The target was the bacterial plasmid maintenance system killer protein.

Target sequence: MKIRNVIHKGLRRFIEEDDASGLQSAFVPKLRRIISFLQDMEQEEELRTVPSWKAHQLTGDRKGTWSLFVTKNWRLTFRIDRTEIEIIDLDYEDYH

Starting binder sequence: PLSTEELEREVRELFAELRPKLIAAIDRGESADGLVLAGVRKFDDPEVQEAFAINLMKFVKVASNPKATPEQRAASFQQQNEAFLEFLRERAAQ

This is the structural model for those sequences.
Amino acid sequence: MKIRNVIHKGLRRFIEEDDASGLQSAFVPKLRRIISFLQDMEQEEELRTVPSWKAHQLTGDRKGTWSLFVTKNWRLTFRIDRTEIEIIDLDYEDYH
Amino acid sequence: PLSTEELEREVRELFAELRPKLIAAIDRGESADGLVLAGVRKFDDPEVQEAFAINLMKFVKVASNPKATPEQRAASFQQQNEAFLEFLRERAAQ
Repeated sequence: MKIRNVIHKGLRRFIEEDDASGLQSAFVPKLRRIISFLQDMEQEEELRTVPSWKAHQLTGDRKGTWSLFVTKNWRLTFRIDRTEIEIIDLDYEDYH
Repeated sequence: PLSTEELEREVRELFAELRPKLIAAIDRGESADGLVLAGVRKFDDPEVQEAFAINLMKFVKVASNPKATPEQRAASFQQQNEAFLEFLRERAAQ
């Protein structure tokens, strides 16, 4: 899917410029794999083929937002525009 | 514990087992995701599971393209099998 926008500044620079300086170097290989998968993804159900990502949709105020496990402290979150078939509001969130 | 050669042989056998099943599901217009996940569960290490799923889904994408030739499907399958074996060899060398 096309990634329409990226909220996290360091992640945006990584995706758009291949510049990982705004990210922890230890997690860059995993983030690169996840981003590559998202860019190749055609249907959101594909997210469940990687059990370690613990892919699920959030509830409440964030209903319809996907969350992927990156580390104990970090998640990738995003929504999918089902009309344009695009990823929107891709973010890399500190999770405690 | 398996030697490197034994592990690579088992991985090649797993890919060979999955290929006809994946192609049959794709040609029937069915999701291949369950077959990919079944293969993923053959491994215990989460990083190995991640690499396996990602490489196998790349093949599924190529094979699902209605313009893909049989030659393109075969090349993609071989490419993803060798990429996964290379990933395993690199881990073993650390």

All structures and binding outcomes described here were predicted by computer, and none was measured.

## Variant 1: Met57 to Ser

Our calculations indicated that mutating binder Met57 to Ser disfavored complex formation, so the starting design remained the baseline. From helix 3, methionine had rested against target Phe37 and Glu46. Serine was probably too short to reach them, although the model could not place this variant reliably.

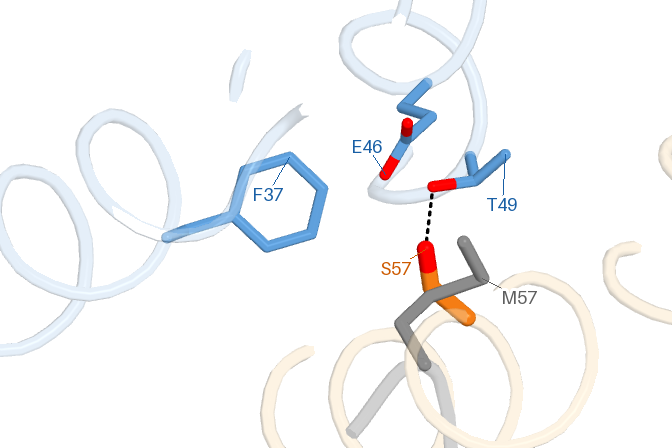
Met57 to Ser near target Phe37, Glu46 and Thr49, with the old side chain gray, the new one orange and target residues blue. Dashes in these pictures mark polar contacts in a single prediction; the discussion ignores those that don't recur across predictions.

## Variant 2: Glu50 to Trp

According to the prediction, Glu50 to Trp made the binder far worse at holding the target. This helix 3 glutamate had formed a salt bridge with target Arg33 and a hydrogen bond to Trp53, while touching Lys30 and Val50. No dependable pose emerged with tryptophan, whose bulky, neutral ring could not have preserved the charge pairing.

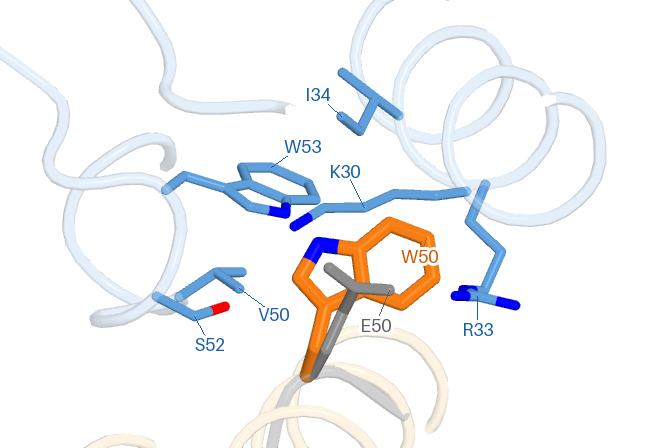
Glu50 to Trp, overlaid on the baseline pose, near target Lys30, Arg33, Val50 and Trp53.

## Variant 3: Lys61 to Thr

Against the baseline, Lys61 to Thr in helix 3 likely lost on binding. Lysine had made a salt bridge with target Glu46. The variant's placement was uncertain, but a short, uncharged threonine presumably gave up that attraction.

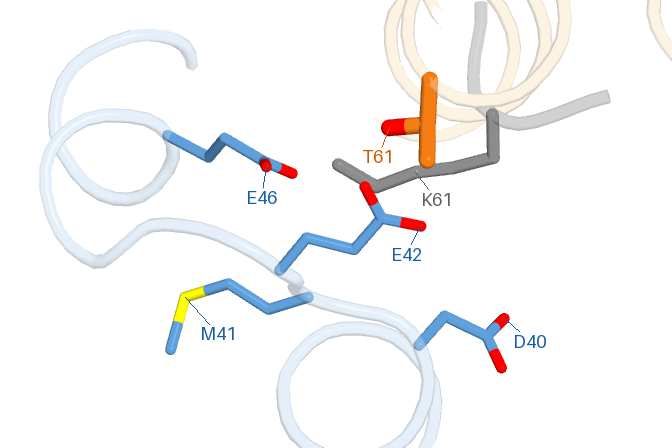
Lys61 to Thr beside target Asp40, Glu42 and Glu46.

## Variant 4: Leu37 to Ser

The calculations indicated that Leu37 to Ser in helix 2 disfavored binding. Leucine had lain against target Pro51, whose ring offers a nonpolar surface. A small polar side chain would probably cover it poorly, though there was no trustworthy pose to confirm this.

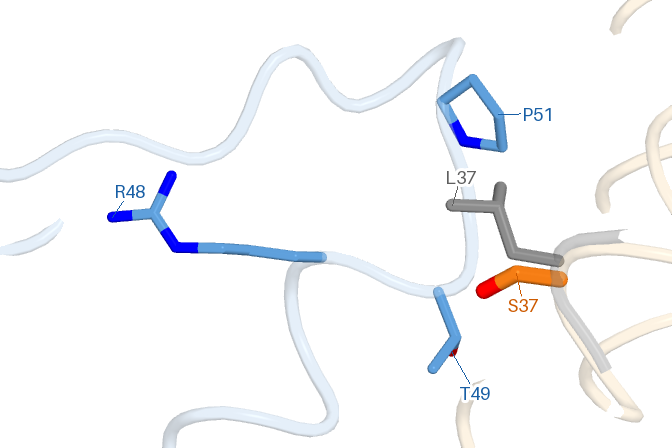
Leu37 to Ser with target Arg48, Thr49 and Pro51.

## Variant 5: Ile54 to Ser

Ile54 to Ser was predicted to loosen the binder's hold. In helix 3, isoleucine had packed against target Arg33 and Trp53. The new arrangement was unresolved, but losing hydrophobic contact with the arginine's stem and the indole ring was a plausible cost.

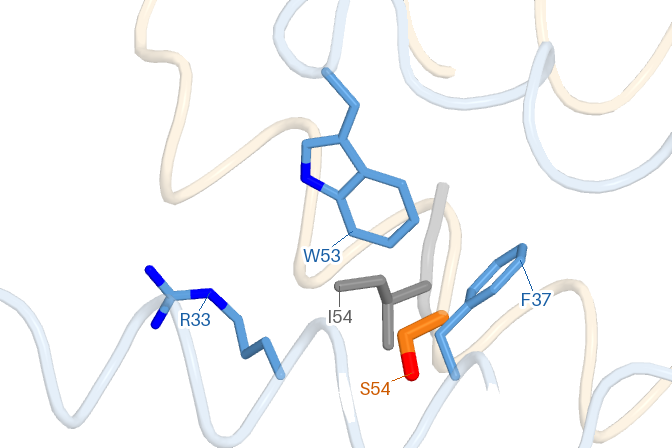
Ile54 to Ser near target Arg33, Phe37 and Trp53.

## Variant 6: Lys61 to Arg

Against the baseline, still the starting design, Lys61 to Arg likely won on binding by a wide margin. Arginine kept the salt bridge with target Glu46, and also packed against target Asp40 and hydrogen-bonded to its backbone. Elsewhere, binder Val36 met target Thr49.

Both side chains are positive, but arginine's broad guanidinium group offers more hydrogen-bond donors, which may have suited this acidic patch. Arg61 was carried forward.

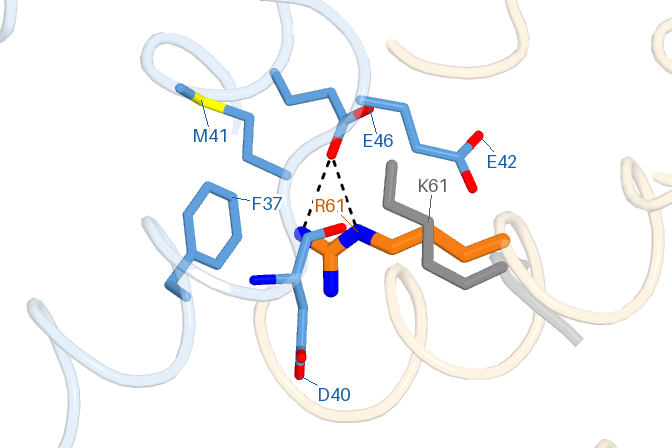
Lys61 to Arg among target Phe37, Asp40, Glu42 and Glu46.

## Variant 7: Arg41 to Leu

Our calculations indicated that Arg41 to Leu in helix 2 favored complex formation. Arginine had made no lasting contact with the target, and leucine only grazed target Pro51. So light a touch did not fully explain the gain. Leu41 joined the baseline.

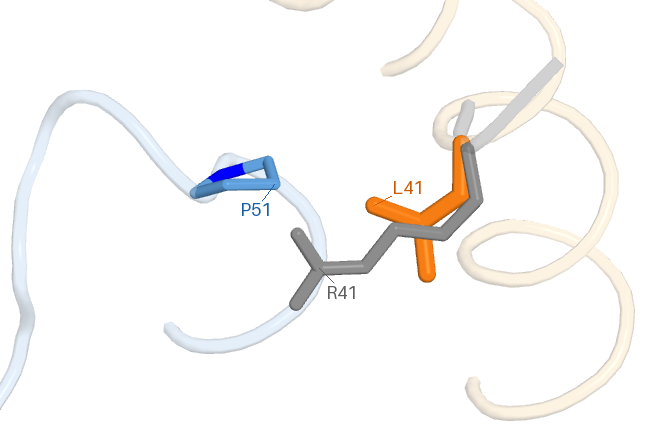
Arg41 to Leu beside target Pro51.

## Variant 8: Leu37 to Arg

According to the prediction, Leu37 to Arg made the binder much worse at holding the target. Arginine still touched target Pro51 and added a hydrogen bond to the backbone of target Arg48. Binder Leu41 settled against Pro51 too, and binder Glu50 paired with target Lys30, while binder Ala53 lost target Val50.

Placing a charge against a nonpolar ring may have cost more than the new interactions repaid. Added contacts alone were a poor guide here, and Leu37 stayed.

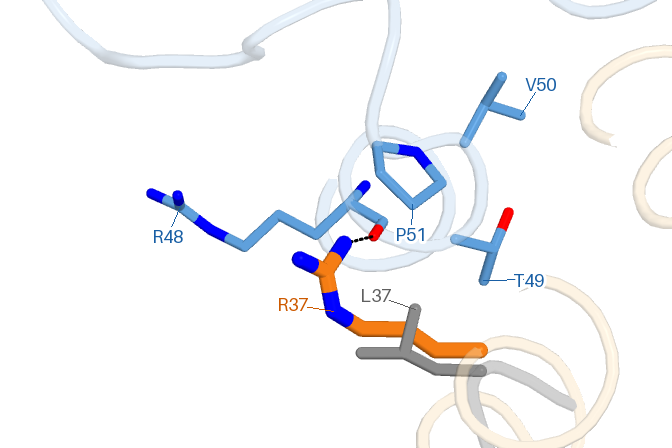
Leu37 to Arg with target Arg48, Thr49, Val50 and Pro51.

## Variant 9: Glu50 to Asp

Against the baseline, Glu50 to Asp likely lost heavily on binding. Aspartate keeps the negative charge but is one methylene shorter. The model found no convincing pose, suggesting that glutamate's bonds to target Arg33 and Trp53 depended on reach as well as charge.

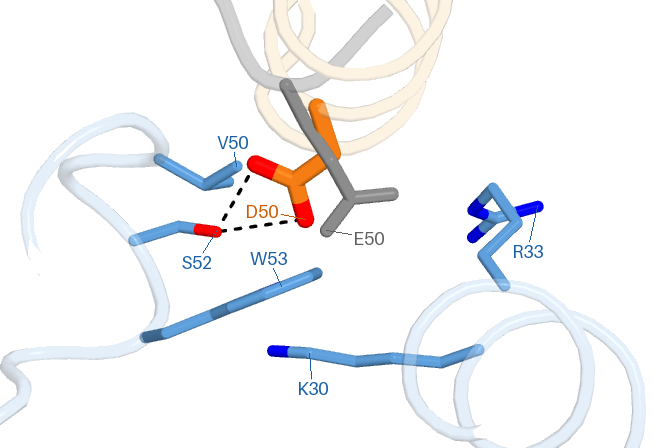
Glu50 to Asp near target Arg33, Val50 and Trp53.

## Variant 10: Glu50 to Pro

In the calculations, Glu50 to Pro strongly disfavored complex formation. The binder's position became uncertain. Proline could supply neither the salt bridge to target Arg33 nor the side-chain hydrogen bond to Trp53, and its constrained backbone may also have disturbed helix 3.

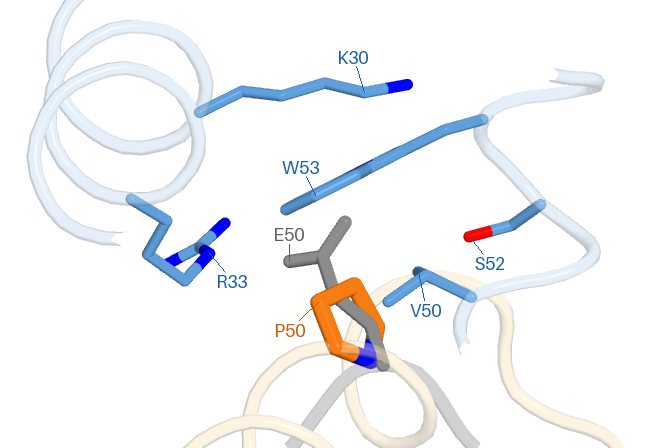
Glu50 to Pro near target Arg33, Val50 and Trp53.

## Variant 11: Asp33 to Val

Asp33 to Val in helix 2 was predicted to improve the binder's hold. Aspartate had touched only target Thr49, whereas valine also lay against target Glu45 and Glu46. Binder Ser31 gained a hydrogen bond to Glu45, and binder Leu37 and Ala53 reached Thr49, although Ala53 left target Val50.

Removing a negative charge beside these glutamates probably eased repulsion and allowed closer packing. Val33 was carried forward.

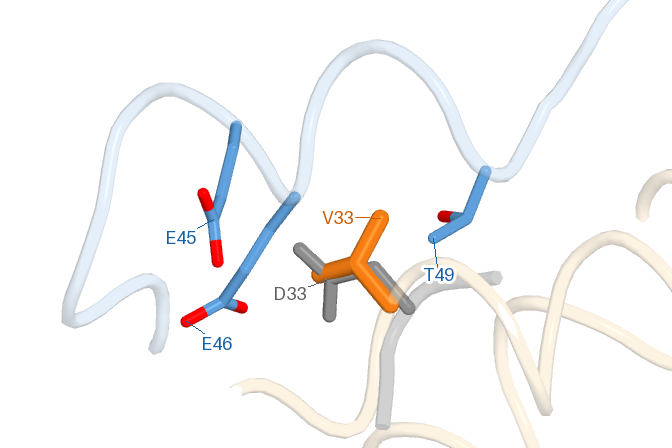
Asp33 to Val with target Glu45, Glu46 and Thr49.

## Variant 12: Val36 to His

Against the new baseline, Val36 to His in helix 2 likely lost on binding by a large margin. Histidine touched target Thr49 just as valine had, but binder Val33 lost target Glu46 and binder Ala53 lost Thr49. The larger, more polar ring may have held its neighbors away from the target.

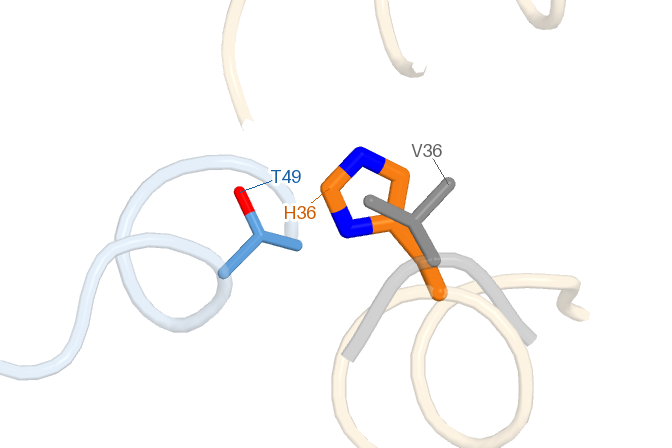
Val36 to His beside target Thr49.

## Variant 13: Phe84 to Val

Our calculations indicated that Phe84 to Val in helix 4 favored complex formation. Neither side chain touched the target consistently, though binder Ala53 regained target Val50. Direct contacts did not explain the result; a shift in how the binder's helices packed together was one possibility. Val84 entered the baseline.

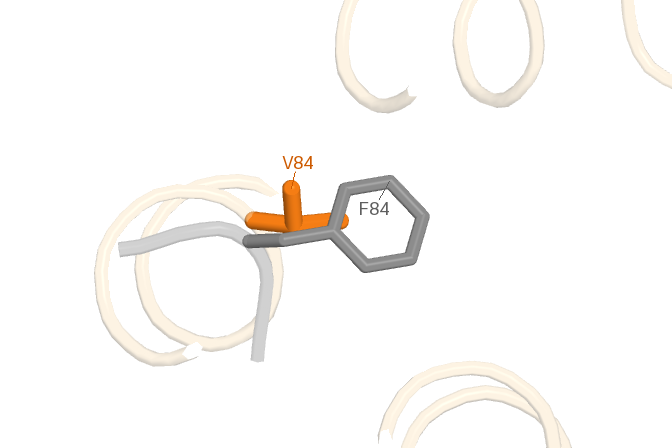
Phe84 to Val, with no target residue near enough to show.

## Variant 14: Leu37 to Trp

According to the prediction, Leu37 to Trp weakened the binder's hold. Tryptophan kept leucine's contacts with target Thr49 and Pro51 and extended to Arg48, while binder Gln49 also met Pro51. These contacts gave no clear reason for the decline. Taken with the serine and arginine variants, it suggested a preference for a medium-sized nonpolar side chain.

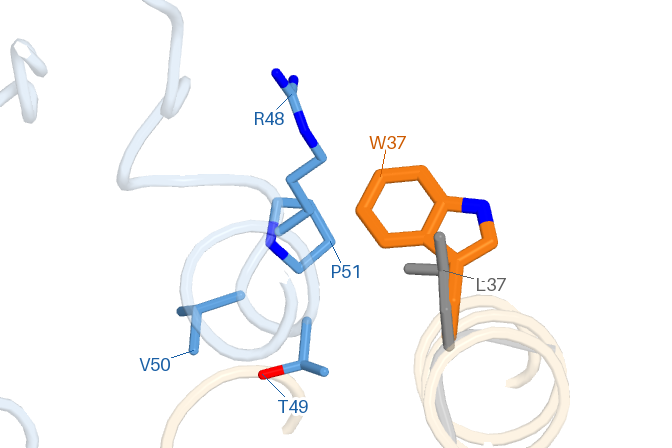
Leu37 to Trp with target Arg48, Thr49, Val50 and Pro51.

## Variant 15: Ala93 to Arg

Ala93 to Arg likely tied with the baseline on binding. At this helix 4 position, near the binder's C terminus, neither residue engaged the target steadily, so the added charge presumably had little to act on. The mutation was not kept.

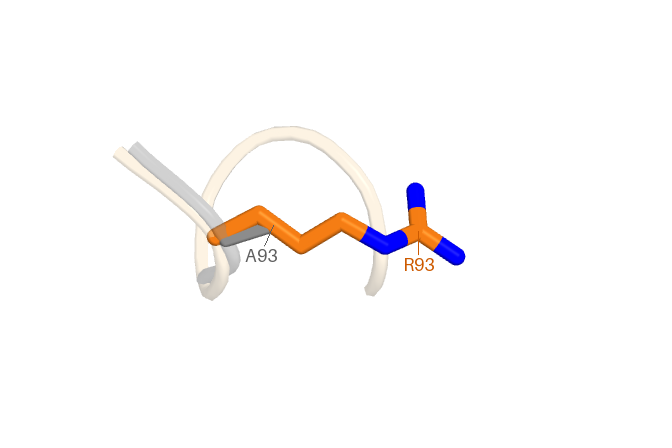
Ala93 to Arg, with no target residue close enough to appear.

## Variant 16: Met57 to Phe

The calculations indicated that Met57 to Phe was roughly neutral toward complex formation. Phenylalanine covered the same target residues as methionine: Phe37, Glu46 and Thr49. Binder Ser31 gained a hydrogen bond to target Gln43 and binder Gln49 met target Pro51, but binder Val33 and Ala53 lost Thr49, and Ala53 also lost target Val50.

Unlike serine, either large hydrophobic residue seemed able to fill this site. The baseline retained Met57.

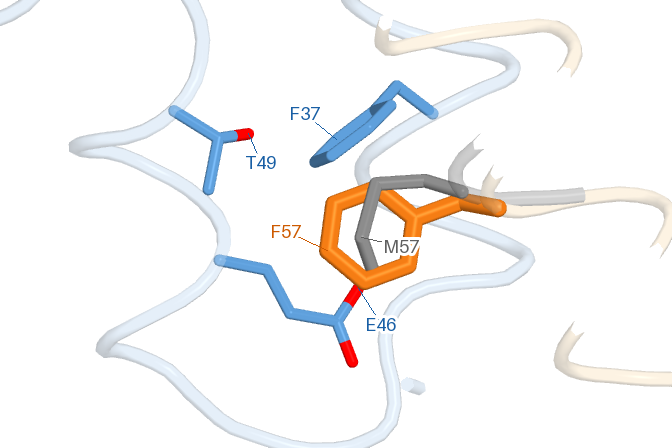
Met57 to Phe near target Phe37, Glu46 and Thr49.

## Variant 17: Ala53 to Phe

Ala53 to Phe in helix 3 was predicted to make the binder far worse at holding the target. Alanine's methyl group had nestled against target Thr49 and Val50. The variant could not be positioned reliably, probably because this close approach left no room for an aromatic ring.

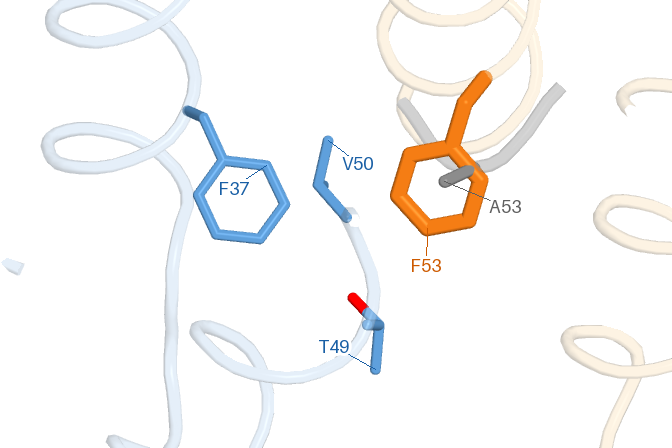
Ala53 to Phe beside target Phe37, Thr49 and Val50.

## Variant 18: Arg61 to Val

Against the baseline, Arg61 to Val likely lost badly on binding. Arginine had leaned on target Asp40 and paired with Glu46, whereas valine merely brushed target Asp40 and Glu42. As with threonine, a short, neutral side chain appeared ill suited to this acidic patch.

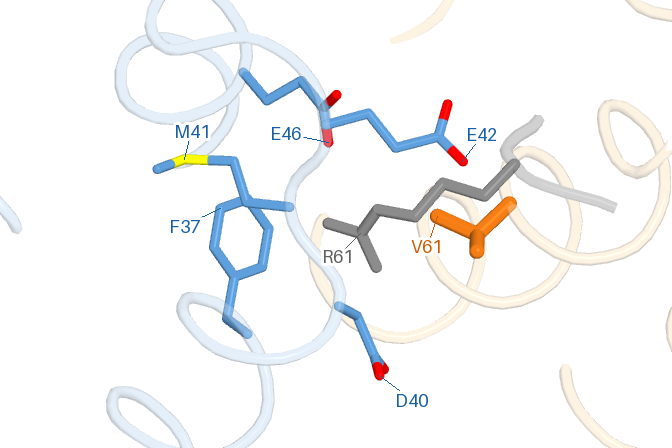
Arg61 to Val among target Asp40, Glu42 and Glu46.

## Variant 19: Val33 to Pro

Our calculations indicated that Val33 to Pro left binding about the same. Proline kept the contacts with target Glu45 and Glu46 but lost Thr49. Like valine, it is compact and uncharged, which may have been the main requirement here. Val33 stayed.

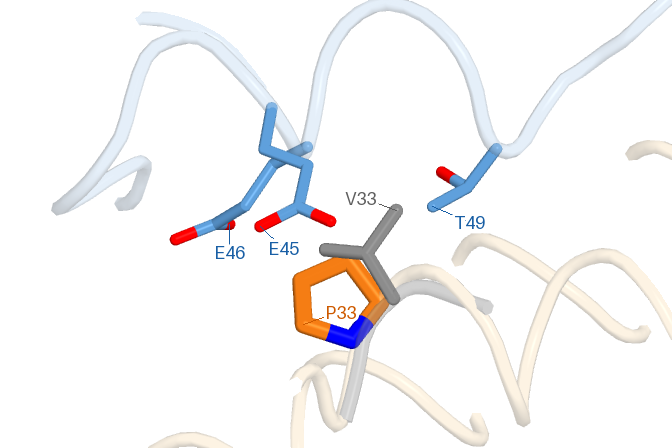
Val33 to Pro with target Glu45, Glu46 and Thr49.

## What the predictions favored

The best design was variant 13, which combined Lys61 to Arg, Arg41 to Leu, Asp33 to Val and Phe84 to Val. Its predicted binding was far better than that of the starting design.

Final binder sequence: PLSTEELEREVRELFAELRPKLIAAIDRGESAVGLVLAGVLKFDDPEVQEAFAINLMKFVRVASNPKATPEQRAASFQQQNEAVLEFLRERAAQ

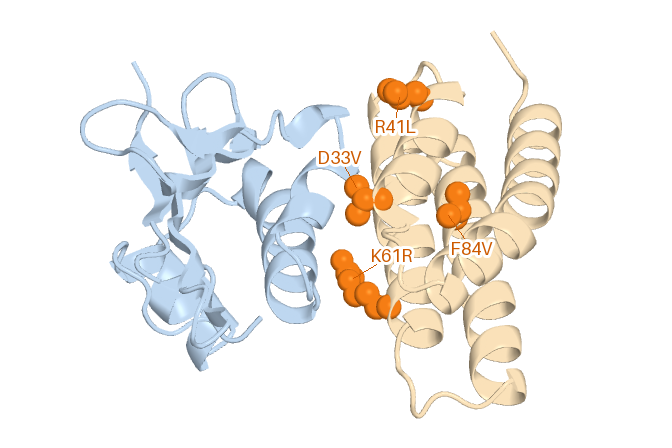
The final complex, with the target pale blue, the binder pale orange and side chains that differ from the start as orange spheres.

Binder helices 2 and 3 carried the modelled interface. On helix 3, the predictions favored long, charged side chains matched to the target: glutamate at 50 for target Arg33 and Trp53, and arginine at 61 for target Asp40 and Glu46. Between them, they favored a small alanine at 53, a hydrophobic isoleucine at 54, and methionine or phenylalanine at 57 against target Phe37.

On helix 2, they favored compact, uncharged valine or proline at 33, beside target Glu45 and Glu46. Modest aliphatic side chains, valine at 36 and leucine at 37, suited the surface around target Thr49 and Pro51. Binder Val40 also touched Pro51 but was never varied. Leucine at 41 and valine at 84 helped for less clear reasons.

The changes to avoid, by these predictions, were shortening or neutralizing the binder's charged residues at 50 and 61, adding bulky rings at 36, 37 or 53, replacing hydrophobic contacts with serine, and placing aspartate at 33 or arginine at 37.